Q: The target is a CdiI immunity protein domain-containing protein from Streptomycetaceae: MTPAYSSLTRALADALVDVAWFIDGADDEQMDPDDAVKALEGIGATLGRLSHDQRSELLGVLGAMAEAEGDAVRREFLSAFPGTSDFSMSDRLSREVQRQT

The starting antibody Fv is: VH: QITLKESGPTLVKPTQTLTLTCTFSGFPLKSKLLRISWIRQPPGKALEWLASIRSTDQKFYNPSLKSRLTVTKDTSKNQVVLTMTNMDPVDTATYYCARSTWFGFDYWGQGTLVTVSS VL: DIQMTQSPSSLSTSVGDRVTITCRASQDIGFNLAWYQQKPGKAPKLLIYDAFVLQSGVASRFSGSGSGTDFTFTISSLQPEDVATYFCQQTLSNPLTFGQGTKLEIK

The predicted pose of the binder on its target:
């Protein structure tokens, strides 16, 4: 029997990661690779707008998920999940970056 | 055991074309989150990003050098290849390949010094 | 292009001292900043990403802070093995750009 999630944030993170995991692993017959990259970049862009405290909370949740993950390939994905923002996010989202202290 | 290693010539004459190969292991270039990038560092100077390639074959180039750069991959060999045309002594640098995800270059090769001189 | 300016360019201090290095971006980059350590003759090593997040396996004496245009990298208590050059890098937009580096030496 699966226990209830420890937090809403953990539950939403699990759901988000499951969807992102499917998109990342989809072959070209399941999903256009350009569309898959756009979807993953969109997730990264949204997460790039988190405040300092919100990002710290999410990274703590993702860290716990990675520590509990038994599959090595999925664990690596979890470790990389918070963002590959160095290229594609910049062109679309630089004007929307939030300031935090 | 993620590793990357650069290979190619260490001495190139001005005007020649440089071809460098990055051979990586410990991960496949399959995830759409991953990129393999080329970065160079002239002696005593700042790092300069050159090019990147994604598993989907999407390619990115530094605009200041784009006319001189080509990046390609061979995923069956775990290799990424950089070609840079019309080399000049100012291009003397250590050339690195590196892996990136959403947040930076988490694994780097050891680098290869390429000297451009007559 | 986003220019990254580090200060100081070099720094000499004693083991156990607190080290502070700053990095300024020419425009607002949010939290999109990484810090690297590069020892002589070696490739850079990622220490910090997203301005403040410590890379796995990196010692807790290293930390980062800041957002927008002004960023700070701190070593809380300098160790002998920390002799290196430290670089910031903006991760927001192409072309990706690096600070010119801060050479750290121990007296």
């Amino acid at each position: 029997m699966t226990p209830a999630y420890s937090s809403l944030t953990r539950a939403l993170a699990d759901a988000l990661v499951d969807v992102a995991w499917f998109i990342d692993g989809a072959d070209d017959e399941q999903m256009d690779p350009d569309d898959a990259v756009k979807a993953l970049e969109g997730i990264g862009a949204t997460l790039g707008r988190l405040s300092h405290d919100q990002r710290s909370e999410l990274l703590g949740v993702l860290g716990a998920m990675a520590e509990a993950e038994g599959d090595a390939v999925r664990r690596e994905f979890l470790s990389a999940f918070p963002g590959t923002s160095d290229f594609s996010m910049s062109d679309r989202l630089s004007r929307e970056v939030q300031r935090q202290t | 055991q993620i590793t990357l290693k650069e290979s190619g010539p260490t001495l190139v004459k001005p005007t020649q074309t440089l071809t460098l190969t990055c051979t990586f292991s410990g991960f496949p270039l399959k995830s759409k989150l991953l990129r393999i990038s080329w970065i160079r560092q002239p002696p005593g100077k700042a790092l300069e990003w050159l090019a990147s390639i994604r598993s989907t074959d999407q390619k990115f180039y530094n605009p200041s050098l784009k006319s001189r750069l080509t990046v390609t991959k061979d995923t069956s060999k775990n290799q990424v290849v950089l070609t840079m045309t019309n080399m000049d002594p100012v291009d003397t640098a250590t050339y690195y390949c590196a892996r990136s995800t959403w947040f930076g270059f988490d694994y780097w090769g050891q680098g290869t010094l390429v000297t451009v001189s007559s | 292009d986003i220019q990254m300016t580090q200060s100081p360019s070099s720094l000499s201090t004693s083991v156990g001292d607190r080290v502070t290095i700053t990095c300024r971006a020419s425009q607002d980059i949010g939290f999109n900043l990484a810090w690297y350590q590069q020892k002589p003759g070696k490739a850079p090593k990622l220490l910090i990403y997203d301005a403040f997040v410590l890379q796995s396996g990196v010692a807790s004496r290293f930390s980062g802070s800041g957002s927008g245009t002004d960023f700070t990298f701190t070593i809380s208590s300098l160790q002998p093995e920390d002799v290196a050059t430290y670089f910031c890098q903006q991760t927001l937009s192409n072309p990706l750009t690096f600070g010119q580096g801060t050479k750290l030496e121990i007296k």

A: All structures and outcomes here are computed predictions, not measurements.

Q: Numbering sequentially along each chain, with HC and LC marking the binder's heavy and light chains, what does HC R35F + LC F52L + LC L92N do to affinity?

A: Predicted affinity stays about the same, so the start remains the working design. HC F35 trades a salt bridge with target E41 for packing on M89. LC L52 keeps target H52 but loses R55, and LC N92 grazes target R92. The pose shifts, and gains may offset losses.

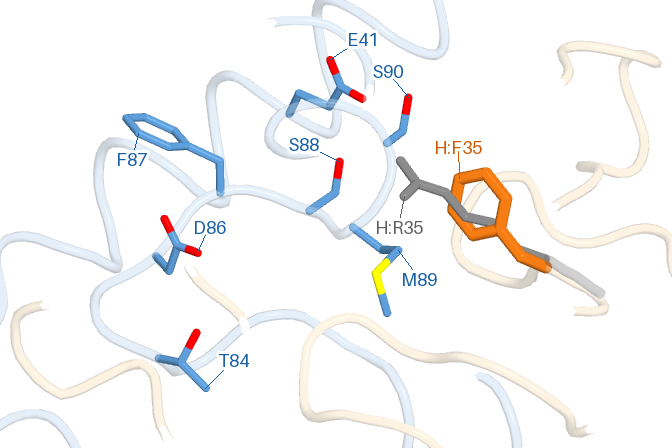
HC R35F near target E41 and M89, with the old side chain gray, the new one orange and target residues blue. Throughout, dashed lines are the polar contacts of just the one model drawn; some don't hold up in repeat predictions, and the text doesn't count them.

Q: Does HC T101N impair binding?

A: No, predicted binding is roughly unchanged, and the mutation is not kept. Although the pose shifts, both small polar side chains rest against target A80.

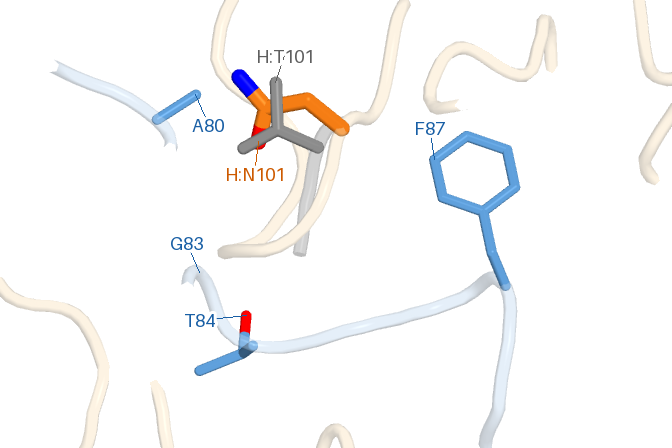
HC T101N with target A80, G83 and T84.

Q: What happens with HC F105L + LC D28E + LC L92I?

A: Predicted binding stays level, so the working design stands. The pose moves, but none of these positions touches the target steadily, before or after.

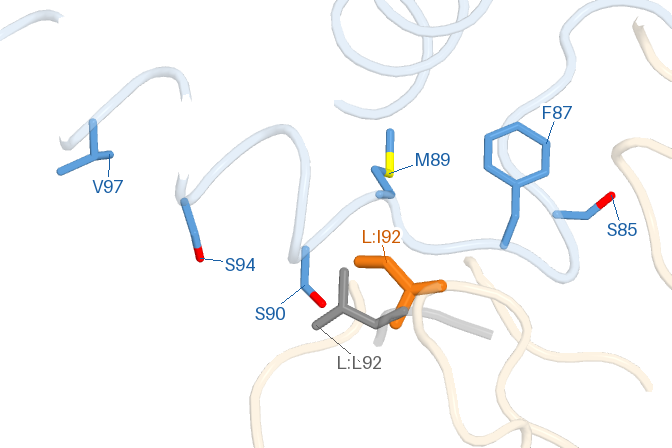
LC L92I with target S85, F87 and M89.

Q: How would LC F52T fare against the working design?

A: It is predicted to fare worse. LC F52 lies against target H52 and R55, whose flat groups suit an aromatic partner. Threonine may be too small to cover them, though the variant has no reliable pose to confirm this.

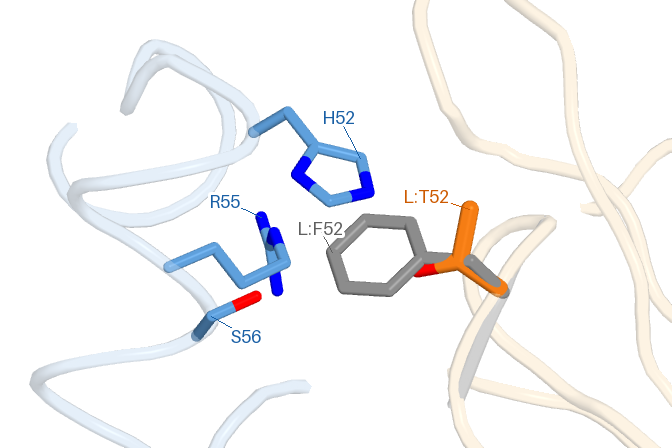
LC F52T laid onto the earlier design's pose, beside target H52 and R55.

Q: Would HC R54S + HC S100N + HC F105M bind more weakly or more strongly?

A: Far more weakly, by prediction. HC R54 touches target V37 and forms a salt bridge with E41, while the other two positions lack steady contacts. Losing the arginine is a plausible cause, but it is not isolated and the new pose is uncertain.

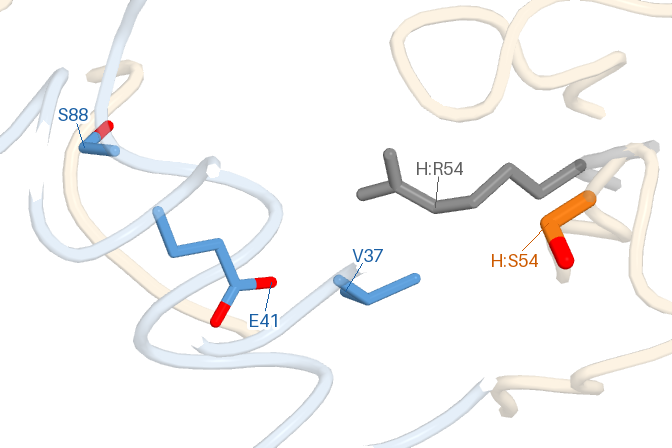
HC R54S with target V37 and E41.

Q: Does HC W102G improve binding?

A: Yes, predicted binding improves greatly, making this the working design. Tryptophan presses against target G44, F81 and P82, whereas glycine only brushes G83 and T84. In the shifted pose, HC F27 reaches target E76, HC P28 reaches target V73, and LC F52 adds target S56. Despite its contacts, the bulky ring probably prevents a better overall fit.

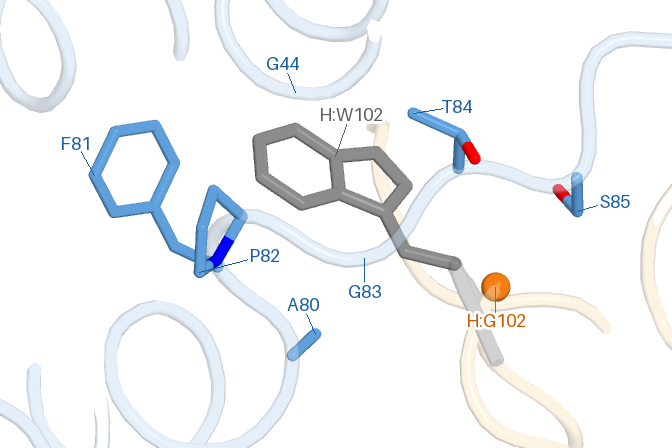
HC W102G with target G44 and residues A80 through S85.

Q: What does HC L29F + HC T101F + LC T91Y do to affinity?

A: It raises predicted affinity, and all three join the working design. HC F101 extends from target A80 to E76 and F77, plausibly a good patch for a ring. LC Y91 replaces a glancing contact with target T84 with a backbone hydrogen bond to S85. Neither residue at HC 29 makes steady contact. Elsewhere, LC F52 gains target L59, while HC F27 and HC P28 lose their new contacts. No single mutation can take the credit.

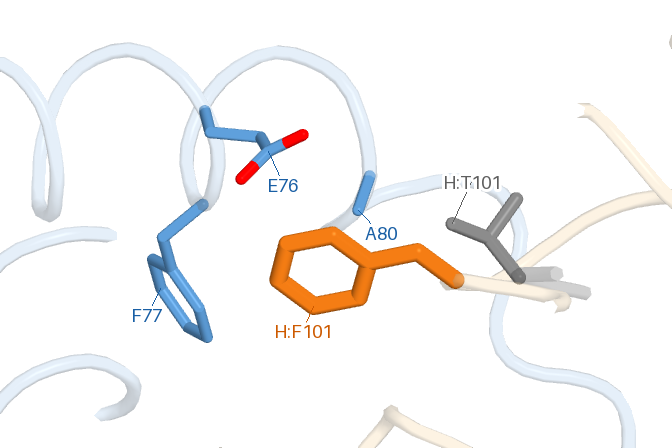
HC T101F with target E76, F77 and A80.

Q: Does HC R54S + HC F60I + HC F101R impair binding?

A: Yes, predicted binding is severely impaired. As the pose shifts, HC S54 loses target V37 and the E41 salt bridge, and HC I60 moves from target S88 to F87, M89 and R92. HC R101 gains a salt bridge with target E76 and a hydrogen bond to S79, but loses F77. Both rounds containing HC R54S fare badly, which casts suspicion on it without proving the cause.

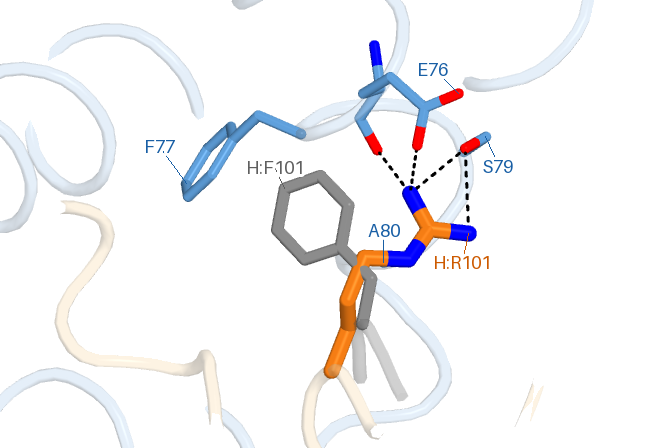
HC F101R with target E76, F77, S79 and A80.

Q: What happens when the binder carries HC K32V?

A: Predicted binding deteriorates. Valine keeps the hydrogen bond from its own backbone to target D24 and still touches V37 and L40. It loses lysine's bonds to the target backbone at D24 and A26, along with packing on P33 and A36. Both reach and a hydrogen-donating tip appear useful here.

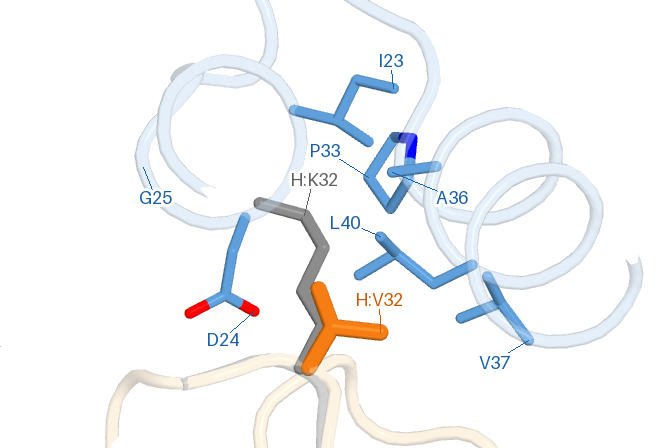
HC K32V with target D24, P33, A36, V37 and L40.

Q: How would HC R35K + LC F31L + LC L92M fare?

A: Worse than the working design, by prediction. HC K35 pairs with target D86, leaving E41 and F87. LC L31 keeps target R55 but loses S51 and H52, and LC 92 stays marginal. Losing the broad ring at LC 31 may matter, but the effects cannot be separated.

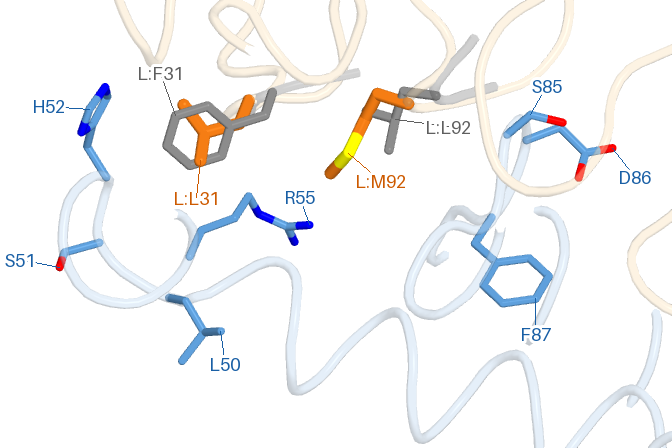
LC F31L + LC L92M with target S51, H52, R55 and D86.

Q: Would LC D50Y bind more weakly or more strongly?

A: It is expected to bind more weakly. Tyrosine still lies against target R55 but cannot replace aspartate's salt bridge, suggesting that the negative charge matters. Nearby, LC F31 loses target R55 and LC F52 loses target S56.

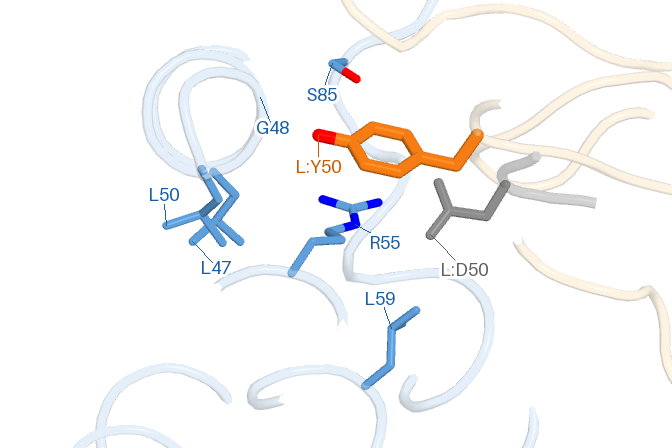
LC D50Y with target R55 and L59.

Q: Does HC R99H improve binding?

A: No, it makes predicted binding far worse. Histidine, shorter and mostly neutral, loses the salt bridge with target E76 and finds no steady partner. The pose shifts and contacts with target V37 and P33 also drop away, so the arginine may help orient the binder.

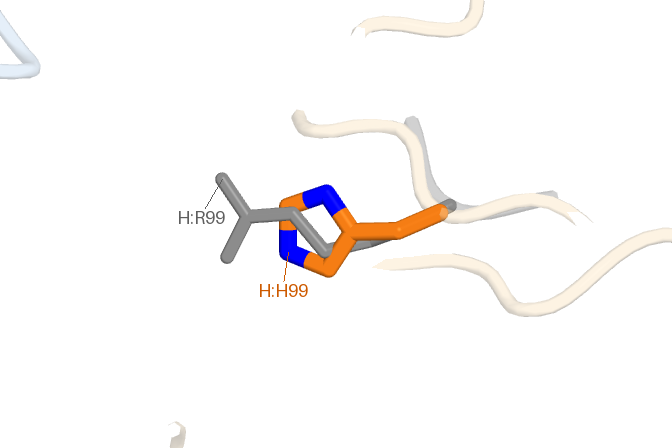
HC R99H, with the old binder laid onto the new pose and no target residue close enough to draw.

Q: What does HC G102N do to affinity?

A: It leaves predicted affinity about the same, so glycine stays. Where glycine only skims the surface, asparagine forms hydrogen bonds to the target backbone at A80 and G83. Meanwhile, HC K32 loses target L40 and HC L33 loses target A80, which may cancel the benefit.

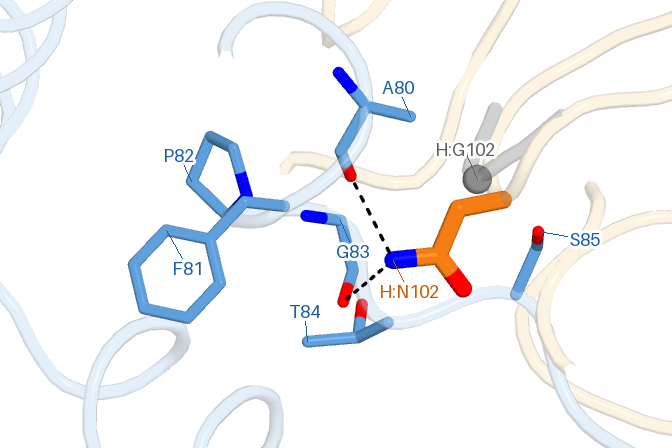
HC G102N with target A80, G83 and T84.

Q: Does LC L92I alone impair binding?

A: No, predicted binding holds level, and the working design is unchanged. Leucine only grazes target S85, D86 and F87, so isoleucine's lack of steady contact apparently costs little.

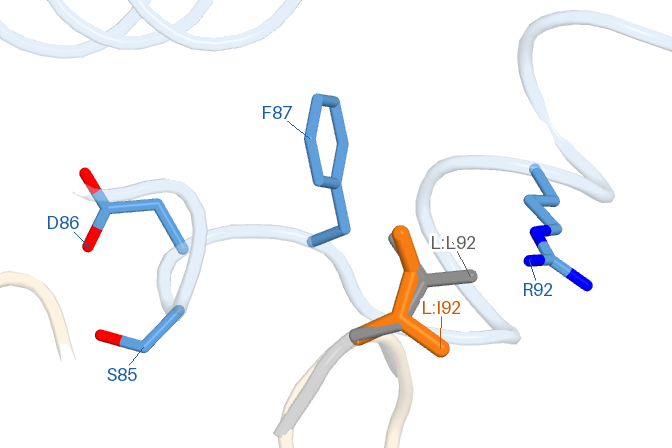
LC L92I with target S85, D86 and F87.

Q: What happens with HC R35M?

A: Predicted binding stays roughly level, and arginine is retained. Methionine preserves packing on target F87 without the E41 salt bridge. That bridge seems dispensable, perhaps because HC R54 also pairs with target E41.

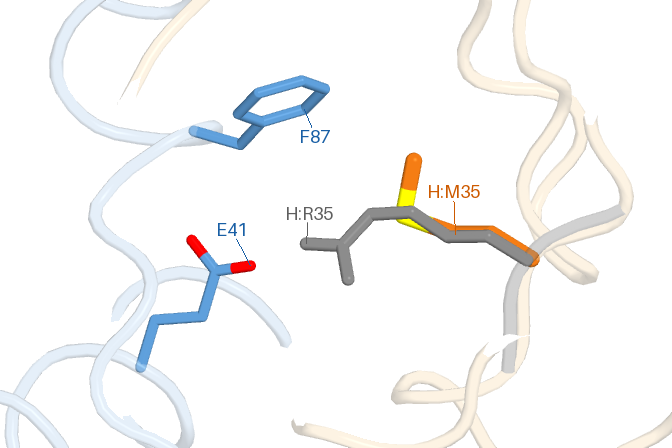
HC R35M with target E41 and F87.

Q: How would HC S31H + LC F31A + LC F52T fare?

A: Far worse than the working design, by prediction. HC H31 keeps a hydrogen bond to target D24 and adds contacts with V73, E76 and F77. However, the pose shifts, LC A31 has no steady contact, and LC T52 scarcely reaches target H52. Removing both rings around target H52 and R55 probably outweighs any gain.

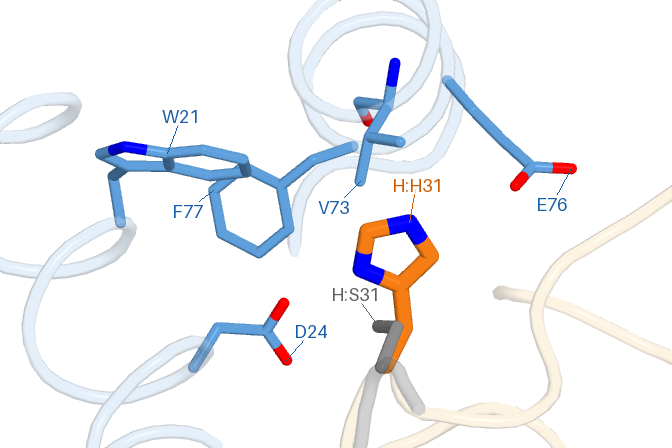
HC S31H with target D24, V73, E76 and F77.

Q: Would HC G102W bind more weakly or more strongly?

A: Far more weakly, according to the prediction. Tryptophan replaces glycine's light touch with packing on target A80 and F81, but the pose shifts. HC K32 loses target V37, and HC L33 loses target F77 and A80. This reversal supports the idea that bulk here disturbs the wider fit.

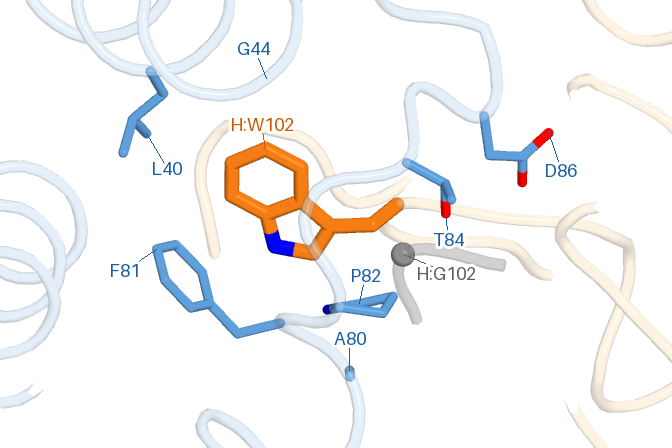
HC G102W with target A80, F81 and P82.

Q: Which design comes out best overall?

A: The one carrying HC L29F + HC T101F + HC W102G + LC T91Y, predicted to bind far better than the start, with a confidently modelled interface. Its sequence is: VH: QITLKESGPTLVKPTQTLTLTCTFSGFPFKSKLLRISWIRQPPGKALEWLASIRSTDQKFYNPSLKSRLTVTKDTSKNQVVLTMTNMDPVDTATYYCARSFGFGFDYWGQGTLVTVSS VL: DIQMTQSPSSLSTSVGDRVTITCRASQDIGFNLAWYQQKPGKAPKLLIYDAFVLQSGVASRFSGSGSGTDFTFTISSLQPEDVATYFCQQYLSNPLTFGQGTKLEIK

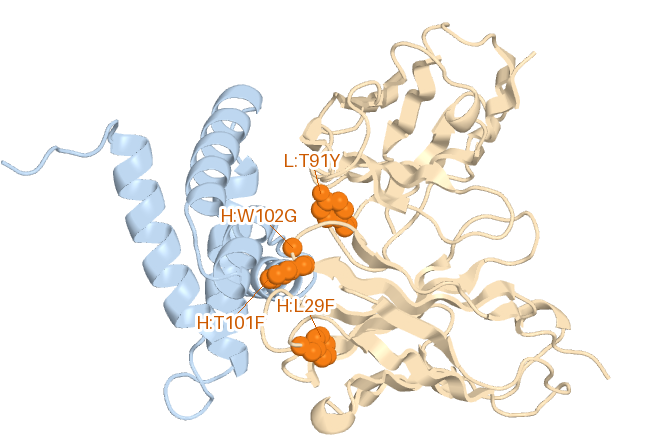
The final complex, with the target pale blue, the binder pale orange and side chains that differ from the start as orange spheres.

Q: What does this target want from a binder?

A: The predictions favor specific charge pairs: HC R99 with target E76, LC D50 with target R55 and, less certainly, HC R54 with target E41. They also favor a long hydrogen-bond donor at HC 32, reaching the target backbone at D24 and A26.

Around target H52 and R55, they favor large hydrophobic side chains at LC 52 and probably LC 31. Phenylalanine suits both, and leucine at LC 52 is tolerated in one combination. HC 102 does best small, as glycine or asparagine. HC F101 and LC Y91 are favored as a set with HC F29, while HC 35 accepts methionine and LC 92 accepts isoleucine.

The predictions argue against tryptophan at HC 102, valine at HC 32, threonine at LC 52 and breaking the key charge pairs. Extra contacts at one position appear to help only when the rest of the interface still fits.